Target, a metal-binding protein from Methanosphaera (possibly one domain of it): MSNIEYEVKRQRKTLTTKEFYDRFSNFEVVQGYCRGCSRYNTNYSCSPLDIDIQNYIESYDYIDIVITQLFFNKEDYQAIYSPDELNDILNNTFFIEKKKTVDILLDEEKKYVKSECITGPCNYCRSDCKKEYDECIHPEIRRYSLASLGIDSAKILKDLFNIDLILIEGKLPKYLNNVSSILYSK

Starting minibinder, 64 residues: RLSIASLFIIFANYAIGGYEILQSLAKENEDDDDDDYLSDENYERVIEILKPNIGEEEVEKLIQ

Structure prediction before any mutation:
Amino acid sequence: MSNIEYEVKRQRKTLTTKEFYDRFSNFEVVQGYCRGCSRYNTNYSCSPLDIDIQNYIESYDYIDIVITQLFFNKEDYQAIYSPDELNDILNNTFFIEKKKTVDILLDEEKKYVKSECITGPCNYCRSDCKKEYDECIHPEIRRYSLASLGIDSAKILKDLFNIDLILIEGKLPKYLNNVSSILYSK
Amino acid sequence: RLSIASLFIIFANYAIGGYEILQSLAKENEDDDDDDYLSDENYERVIEILKPNIGEEEVEKLIQ
């Protein structure tokens, strides 16, 4: 098993939650693709959400958006990989760094009077918690993904950070990007 | 037409829901002679997932 090396760079930008929602919400698109996901309507952190999404986001004053970029070495992005090889690489690089960023932001929640990371679907209970409970029984632990909140991550990358994915068929790109965020009031 | 490997990259980069579906489809394809690409039916299914996630304009750019 090859050990793929990479460099990590993070960028962070702050917006008011009102500006964030106005610019990056696309609820109709989110509702459409969430119906196709295997987790649709299975737990309280996944679409359809039982909350007023705009009010949820705008109940906080600010959002910090964090981009985590992984930059790969030339030897590695010039190579050709099978699907199984690529999936293993992603699990050992991209998804590791995504988890690290999420853990950093979860720790930052402690700094604010009111805060909540947007980290991805909840995995605390069983994935089918809607089948077992009439409401979320762990609201203090439950987090949402940007997708479940109707947020266009591709637009965030392009418009806010001027980042495009450059894909060469069958190869690892020179870099990969992850979008994470934390909602907060001071 | 995008290969399975390229589809994995796109799903990871944009954090697209349905990564597990792509993994399952790639596993089905391992026993096929043309193991770098999805069947036409499964490819269209995946494209229909991509479009609402990243927009038709971005999908068309990536396909080129």
């Amino acid at each position: 098993m090859s050990n793929i090396e990479y460099e990590v760079k993070r960028q962070r930008k702050t917006l008011t939650t009102k500006e964030f929602y106005d610019r990056f919400s696309n609820f109709e698109v989110v509702q459409g693709y969430c119906r196709g996901c295997s987790r649709y309507n299975t737990n309280y952190s996944c679409s359809p959400l039982d909350i007023d999404i705009q009010n949820y986001i705008e109940s906080y004053d600010y959002i910090d958006i964090v981009i985590t970029q992984l930059f790969f070495n030339k030897e590695d992005y010039q190579a050709i990989y099978s699907p199984d090889e690529l999936n293993d690489i992603l699990n050992n690089t991209f998804f590791i760094e995504k988890k690290k960023t999420v853990d950093i932001l979860l720790d930052e929640e402690k700094k604010y009077v009111k805060s909540e990371c947007i980290t991805g679907p909840c995995n605390y209970c069983r994935s089918d918690c809607k089948k077992e409970y009439d409401e979320c029984i762990h609201p203090e632990i439950r987090r949402y993904s940007l997708a479940s909140l109707g947020i266009d991550s591709a637009k965030i990358l392009k418009d806010l950070f001027n980042i495009d994915l450059i894909l060469i068929e069958g190869k690892l790109p020179k870099y990969l990007n992850n979008v994470s965020s934390i909602l907060y009031s001071k | 037409r995008l290969s399975i490997a390229s589809l994995f990259i796109i799903f990871a980069n944009y954090a697209i829901g349905g990564y597990e579906i792509l993994q399952s489809l790639a596993k089905e394809n391992e026993d096929d002679d043309d193991d770098d690409y999805l069947s036409d039916e499964n490819y269209e299914r995946v494209i229909e997932i991509l479009k609402p996630n990243i927009g038709e304009e971005e999908v068309e750019k990536l396909i080129q």

The site combines a hydrophobic surface, including target Leu86, Leu90, Phe94, Leu165, Leu167 and Leu176, with polar residues such as Asn87, Glu169 and Asn177. The binder's first helix lies along this surface, while its second reaches target Asn87 and its third meets target Tyr33.

Nothing here was made or tested: all structures and binding effects are predictions. Each mutant is built from, and compared with, the reference, meaning the best design so far. Replacements always refer to the binder.

## Mutant 1: positions 49 and 62

With p.Ile49Thr and p.Leu62Trp, the design ranks far lower. Ile49, in the third helix, has no persistent target contact, and Leu62, in the fourth, only grazes target Leu165 and Leu167. The mutant cannot be placed reliably on the target, so contacts offer no explanation. A smaller, polar threonine or a bulky tryptophan might disturb the binder's own packing.

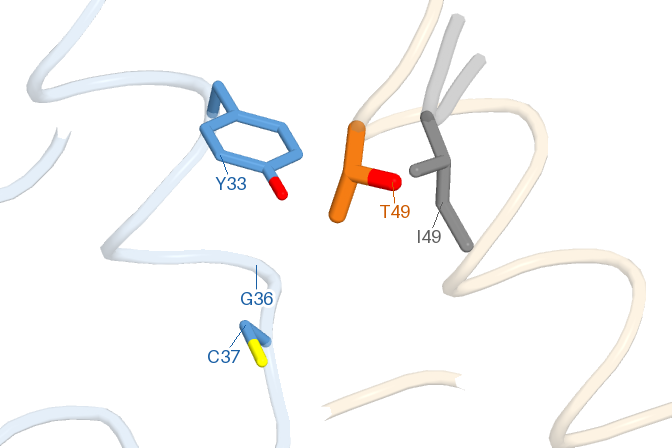
Close-up of p.Ile49Thr near target Tyr33, Gly36 and Cys37, with the old side chain gray, the new one orange and target residues blue. Here and below, any dashes link polar atoms that lie close in one sampled model; the text counts only contacts that most of the models share.

## Mutant 2: positions 14 and 15

Combining p.Tyr14Met and p.Ala15Asp gives a poorer predicted binder. Tyr14, in the first helix, covers target Ala154, Leu157 and Leu165, whereas methionine retains only Leu165. In the following loop, Asp15 forms a salt bridge with target Lys98, which alanine merely brushes. Binder Ile9 also loses target Leu167. Reduced hydrophobic coverage may outweigh the new charge pair.

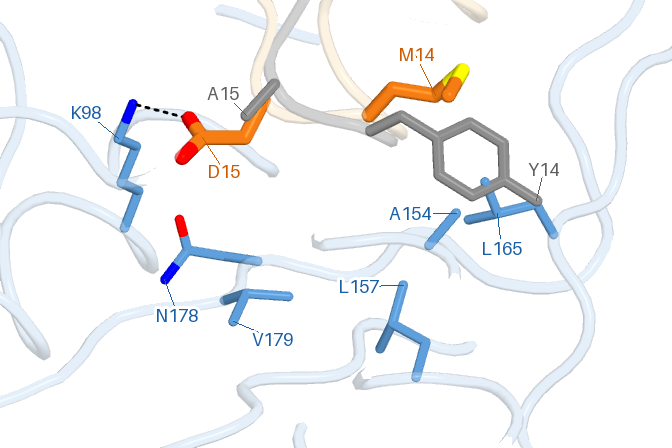
The replacements p.Tyr14Met and p.Ala15Asp beside target Lys98, Ala154, Leu157 and Leu165.

## Mutant 3: positions 13 and 15

The pair p.Asn13Gln and p.Ala15Asp ranks higher and becomes the reference. Gln13, in the first helix, preserves asparagine's contacts with target Leu165 and Leu176 and its hydrogen bonds to Asn177. Asp15 again pairs with target Lys98. The pose shifts, and the backbones of binder Ile54 and Glu56 gain hydrogen bonds to target Asn26 and Glu28. The longer amide may permit this new seating, but neither replacement is tested alone.

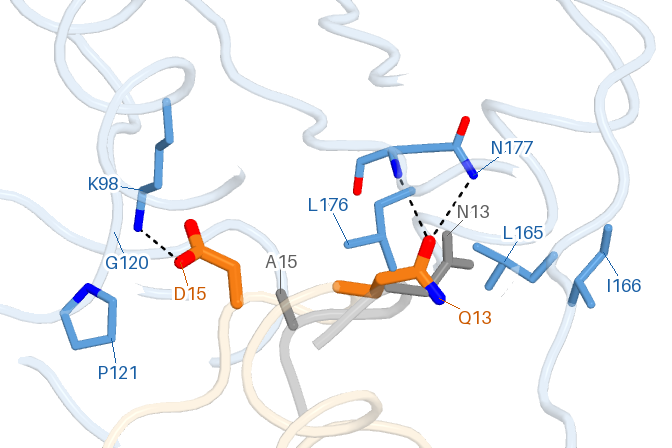
The replacements p.Asn13Gln and p.Ala15Asp with target Lys98, Leu165, Leu176 and Asn177.

## Mutant 4: positions 9 and 48

The modelled interaction gets weaker with p.Ile9Thr and p.Glu48Ile. From the first helix, Ile9 spans target Leu86, Leu167 and Pro173; threonine reaches only Leu86. In the third helix, Glu48 rests against target Arg39, while isoleucine just skims Gly36. Putting a shorter side chain with a hydroxyl into a hydrophobic patch is a plausible cost, though either replacement could contribute.

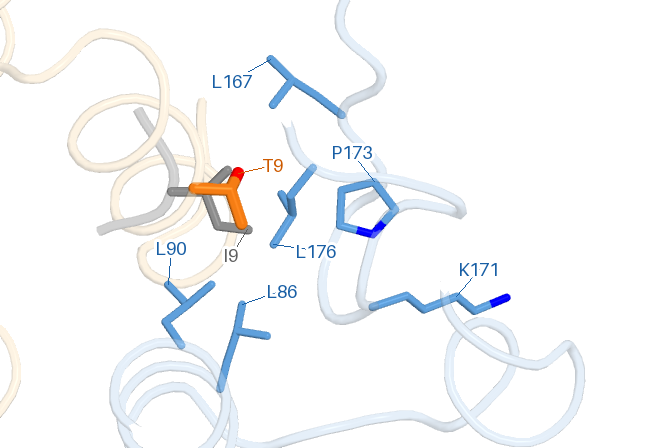
The replacement p.Ile9Thr among target Leu86, Leu167 and Pro173.

## Mutant 5: positions 48 and 52

Introducing p.Glu48Arg and p.Pro52Ala yields a better predicted binder, which is carried forward. Arg48 trades target Arg39 for packing and a hydrogen bond with Tyr40. Pro52, also in the third helix, makes only glancing contacts, whereas the backbone of Ala52 hydrogen-bonds to target Ser47. Removing proline frees a backbone NH and may relax the helix. Binder Ile9 additionally reaches target Leu90 and Leu176.

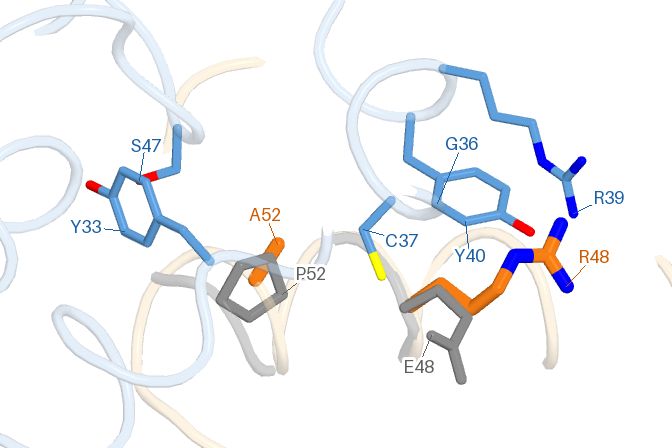
The replacements p.Pro52Ala and p.Glu48Arg near target Arg39, Tyr40 and Ser47.

## Mutant 6: positions 5 and 23

A design carrying p.Ala5Val and p.Gln23Glu is expected to be a much weaker binder. In the first helix, valine turns alanine's light contacts into packing against target Pro83, Leu86 and Asn87. In the second, Gln23 lies against target Asn87 and hydrogen-bonds to it, but glutamate, which lacks the amide donor, makes no lasting contact. The pose moves, and binder Ile4 and Phe8 both lose target Pro83.

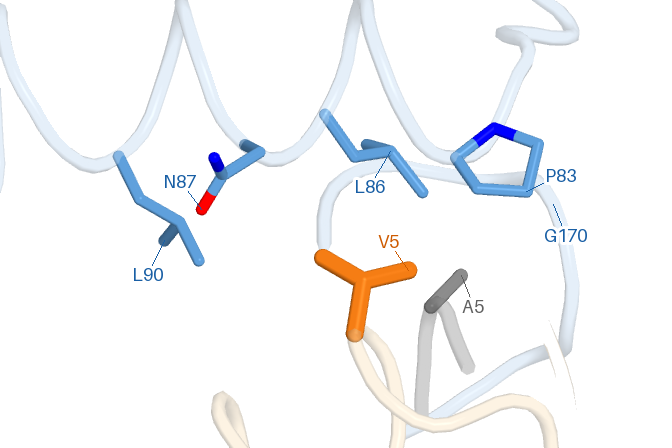
The replacement p.Ala5Val beside target Pro83, Leu86 and Asn87.

## Mutant 7: positions 12 and 13

Together, p.Ala12Val and p.Gln13Tyr are far inferior by the score. Valine, in the first helix, adds target Leu90 and Leu176 to alanine's contacts with Phe94 and Phe95. Tyrosine gives up glutamine's hydrogen bonds to target Ile166 and Asn177, bonding instead to the backbone of Asp164 and Leu165. The pose shifts, suggesting that the enlarged neighbours cannot fit the original arrangement.

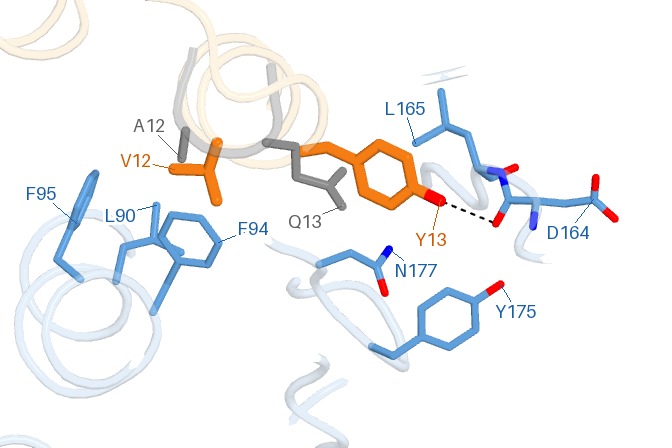
The replacements p.Gln13Tyr and p.Ala12Val with target Phe94, Phe95, Asp164, Leu165 and Asn177.

## Mutant 8: positions 13, 19, 23 and 48

With p.Gln13Phe, p.Tyr19Ser, p.Gln23Tyr and p.Arg48Trp, the modelled interaction gets much weaker. Phe13 packs broadly, including against target Leu157 and Val179, but its ring cannot replace glutamine's hydrogen bonds. In the second helix, Ser19 loses tyrosine's hold on target Asn87 and Phe95, and Tyr23 redirects its hydrogen bond from Asn87 to Asp84. Trp48 leaves target Tyr40 for Tyr33 and Arg35. The pose changes, and blame cannot be assigned to one replacement.

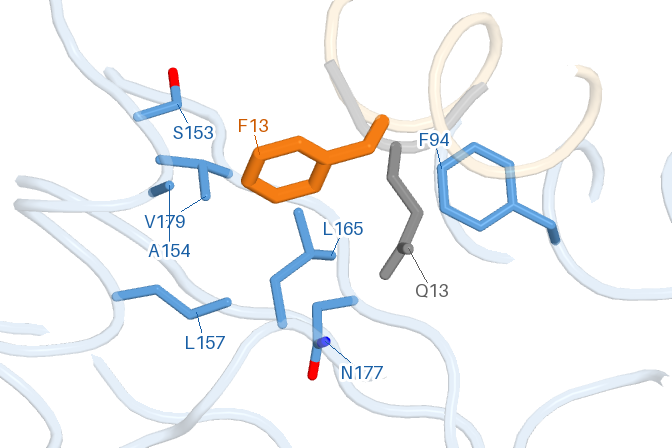
The replacement p.Gln13Phe among target Ala154, Leu157, Leu165, Asn177 and Val179.

## Mutant 9: positions 37 and 48

After p.Tyr37Ile and p.Arg48Glu, the design ranks about level with the reference, which is retained. The loop residue Tyr37 only grazes target Glu169, so isoleucine has little to lose. Glu48 keeps the packing against target Tyr40 without the hydrogen bond. That a charge reversal is tolerated suggests mutant 5 owes more to Ala52 than to Arg48.

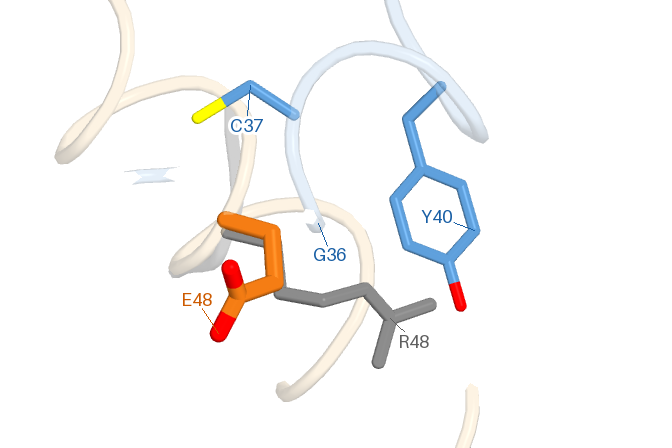
The replacement p.Arg48Glu near target Gly36, Cys37 and Tyr40.

## Mutant 10: positions 15 and 35

The replacements p.Asp15Ala and p.Asp35Pro make a poorer predicted binder. Alanine cannot maintain the salt bridge to target Lys98, while Pro35, in a loop, adds only a faint contact with target Pro83. As the pose shifts, binder Gln13 loses target Leu165 and its bond to the Ile166 backbone. Asp15 may therefore help to orient the first helix.

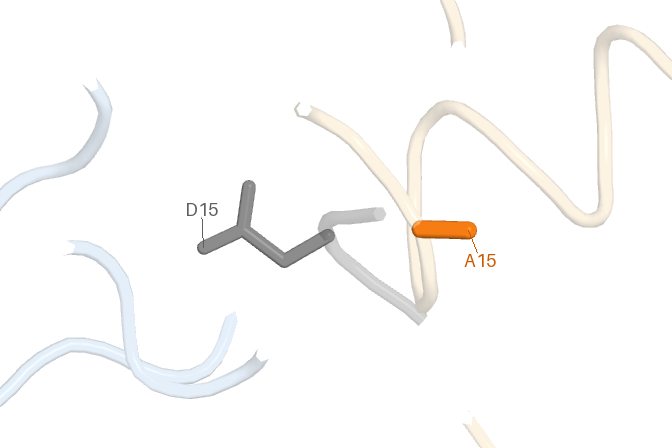
The replacement p.Asp15Ala, with the old binder laid onto the new pose and no target residue close enough to draw.

## Mutant 11: positions 15 and 53

Predicted binding is essentially unchanged by p.Asp15Gly and p.Asn53Asp, and the reference stands. Glycine also forfeits the salt bridge to target Lys98. In the third helix, however, Asp53 replaces asparagine's slight contacts with a hydrogen bond to target Ser47 and packing against Ala147. This may compensate, or flexible glycine may suit the loop better than alanine. The bridge appears dispensable in this combination.

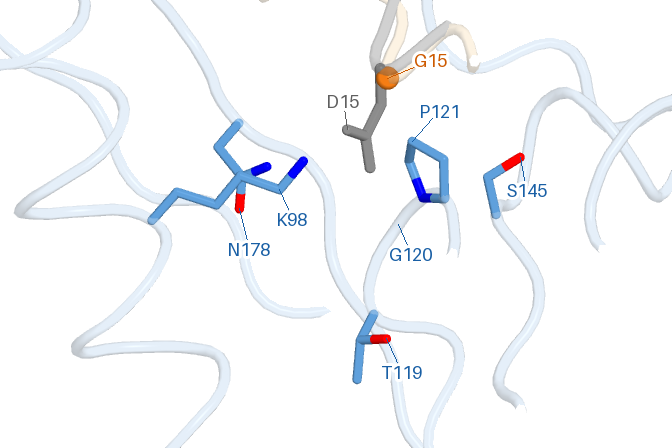
The replacement p.Asp15Gly near target Lys98, Pro121 and Ser145.

## Mutant 12: positions 5, 17, 24 and 36

The set p.Ala5Val, p.Gly17Pro, p.Ser24Glu and p.Asp36Asn is superior by the score and becomes the reference. Val5 settles against target Pro83, Leu86 and Gly170. Pro17 presses on target Cys46 and Pro121, which glycine scarcely reaches, and may stiffen its loop. Position 24, in the second helix, stays off the target, and loop position 36 remains marginal. The added nonpolar packing probably helps, and valine's presence here casts suspicion on Glu23 in mutant 6.

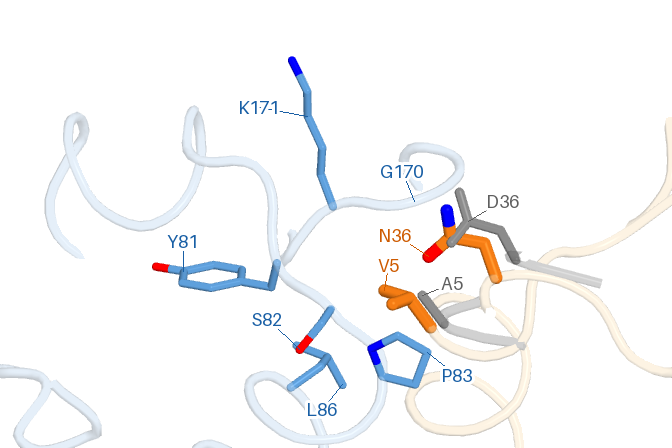
The replacements p.Ala5Val and p.Asp36Asn around target Pro83, Leu86 and Gly170.

## Mutant 13: positions 35 and 50

With p.Asp35Pro and p.Leu50Ile, the design is expected to be a stronger binder, and both replacements are kept. Their own contacts do not explain this: position 35 still only brushes target Pro83, and position 50, in the third helix, has no stable partner on the target. Elsewhere, binder Gln13 recovers a backbone bond to target Ile166 that mutant 12 lacks, and binder Leu62 meets target Leu167. Pro35's acceptability here points toward Ala15 as the liability in mutant 10.

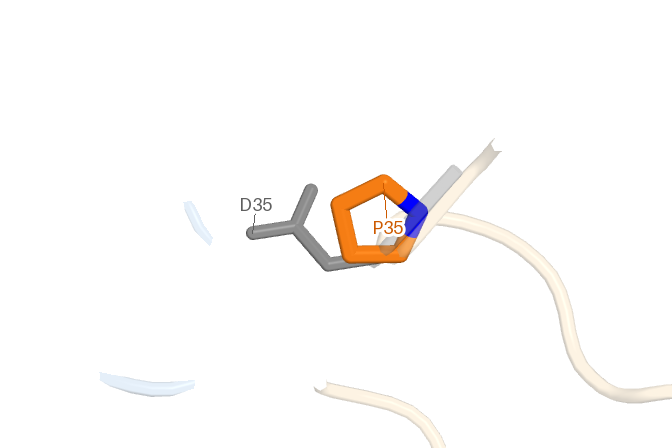
The replacement p.Asp35Pro, with no target residue close enough to draw.

## Mutant 14: positions 23 and 53

Pairing p.Gln23Glu with p.Asn53Ser ranks far lower. Glutamate again abandons target Asn87, and the shorter Ser53 loses the packing that Asn53 now makes with target Ala147. Binder Phe8 and Ala12 also release target Pro83 and Phe95, respectively. Two large setbacks now share Glu23, which implicates the lost amide, or perhaps repulsion from target Asp84, without isolating either.

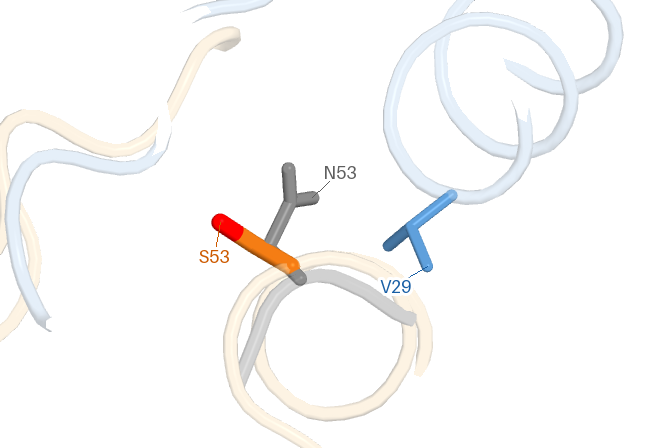
The replacement p.Asn53Ser near target Val29, with the old binder laid onto the new pose.

## Mutant 15: positions 39 and 48

A mutant with p.Ser39Pro and p.Arg48Glu ranks much like the reference and is not adopted. Loop position 39 has no sustained target contact as either residue. Arg48 has none in this reference, and glutamate only skims target Cys37 and Tyr40. As in mutant 9, the charge at position 48 seems to matter little.

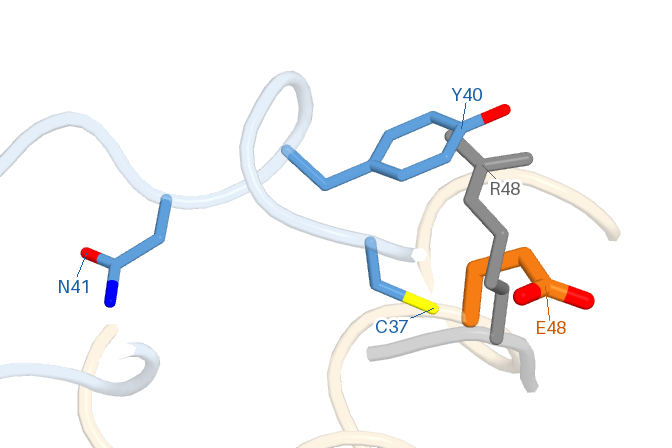
The replacement p.Arg48Glu beside target Cys37, Tyr40 and Asn41.

## What the target favors

The best design is mutant 13, which ranks far higher than the start and has a confidently predicted interface: RLSIVSLFIIFAQYDIPGYEILQELAKENEDDDDPNYLSDENYERVIRIIKANIGEEEVEKLIQ

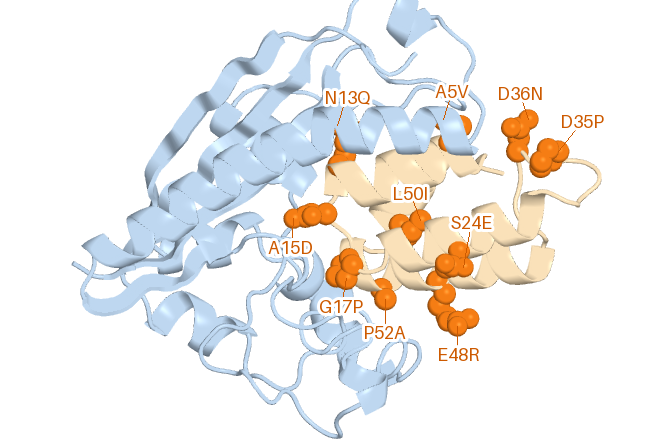
The final complex, with the target pale blue, the binder pale orange and side chains differing from the start as orange spheres.

The predictions favor a first helix with a closely fitted hydrophobic face. Binder Ile4, Val5, Phe8, Ile9 and Ile10 together cover target Pro83, Leu86, Leu167 and Pro173, small Ala12 meets Phe94 and Phe95, and Tyr14 meets Leu165. In the following loop, binder Pro17 fits against target Cys46 and Pro121.

Polar groups anchor this face. The favored designs have serines at binder positions 3 and 6 for target Glu169, glutamine at 13 for target Asn177 and the Ile166 backbone, and Tyr19 and Gln23 for target Asn87. Binder Asp15 complements target Lys98, although it is not always essential. Further along, the predictions favor alanine over proline at binder position 52 and tolerate either charge at 48.

The choices to avoid, each seen only alongside other replacements, are glutamate at 23, aromatic rings at 13, threonine at 9 and methionine at 14. Additional hydrophobic bulk is not favored where it displaces the binder or sacrifices its hydrogen bonds to target Asn87 and Asn177.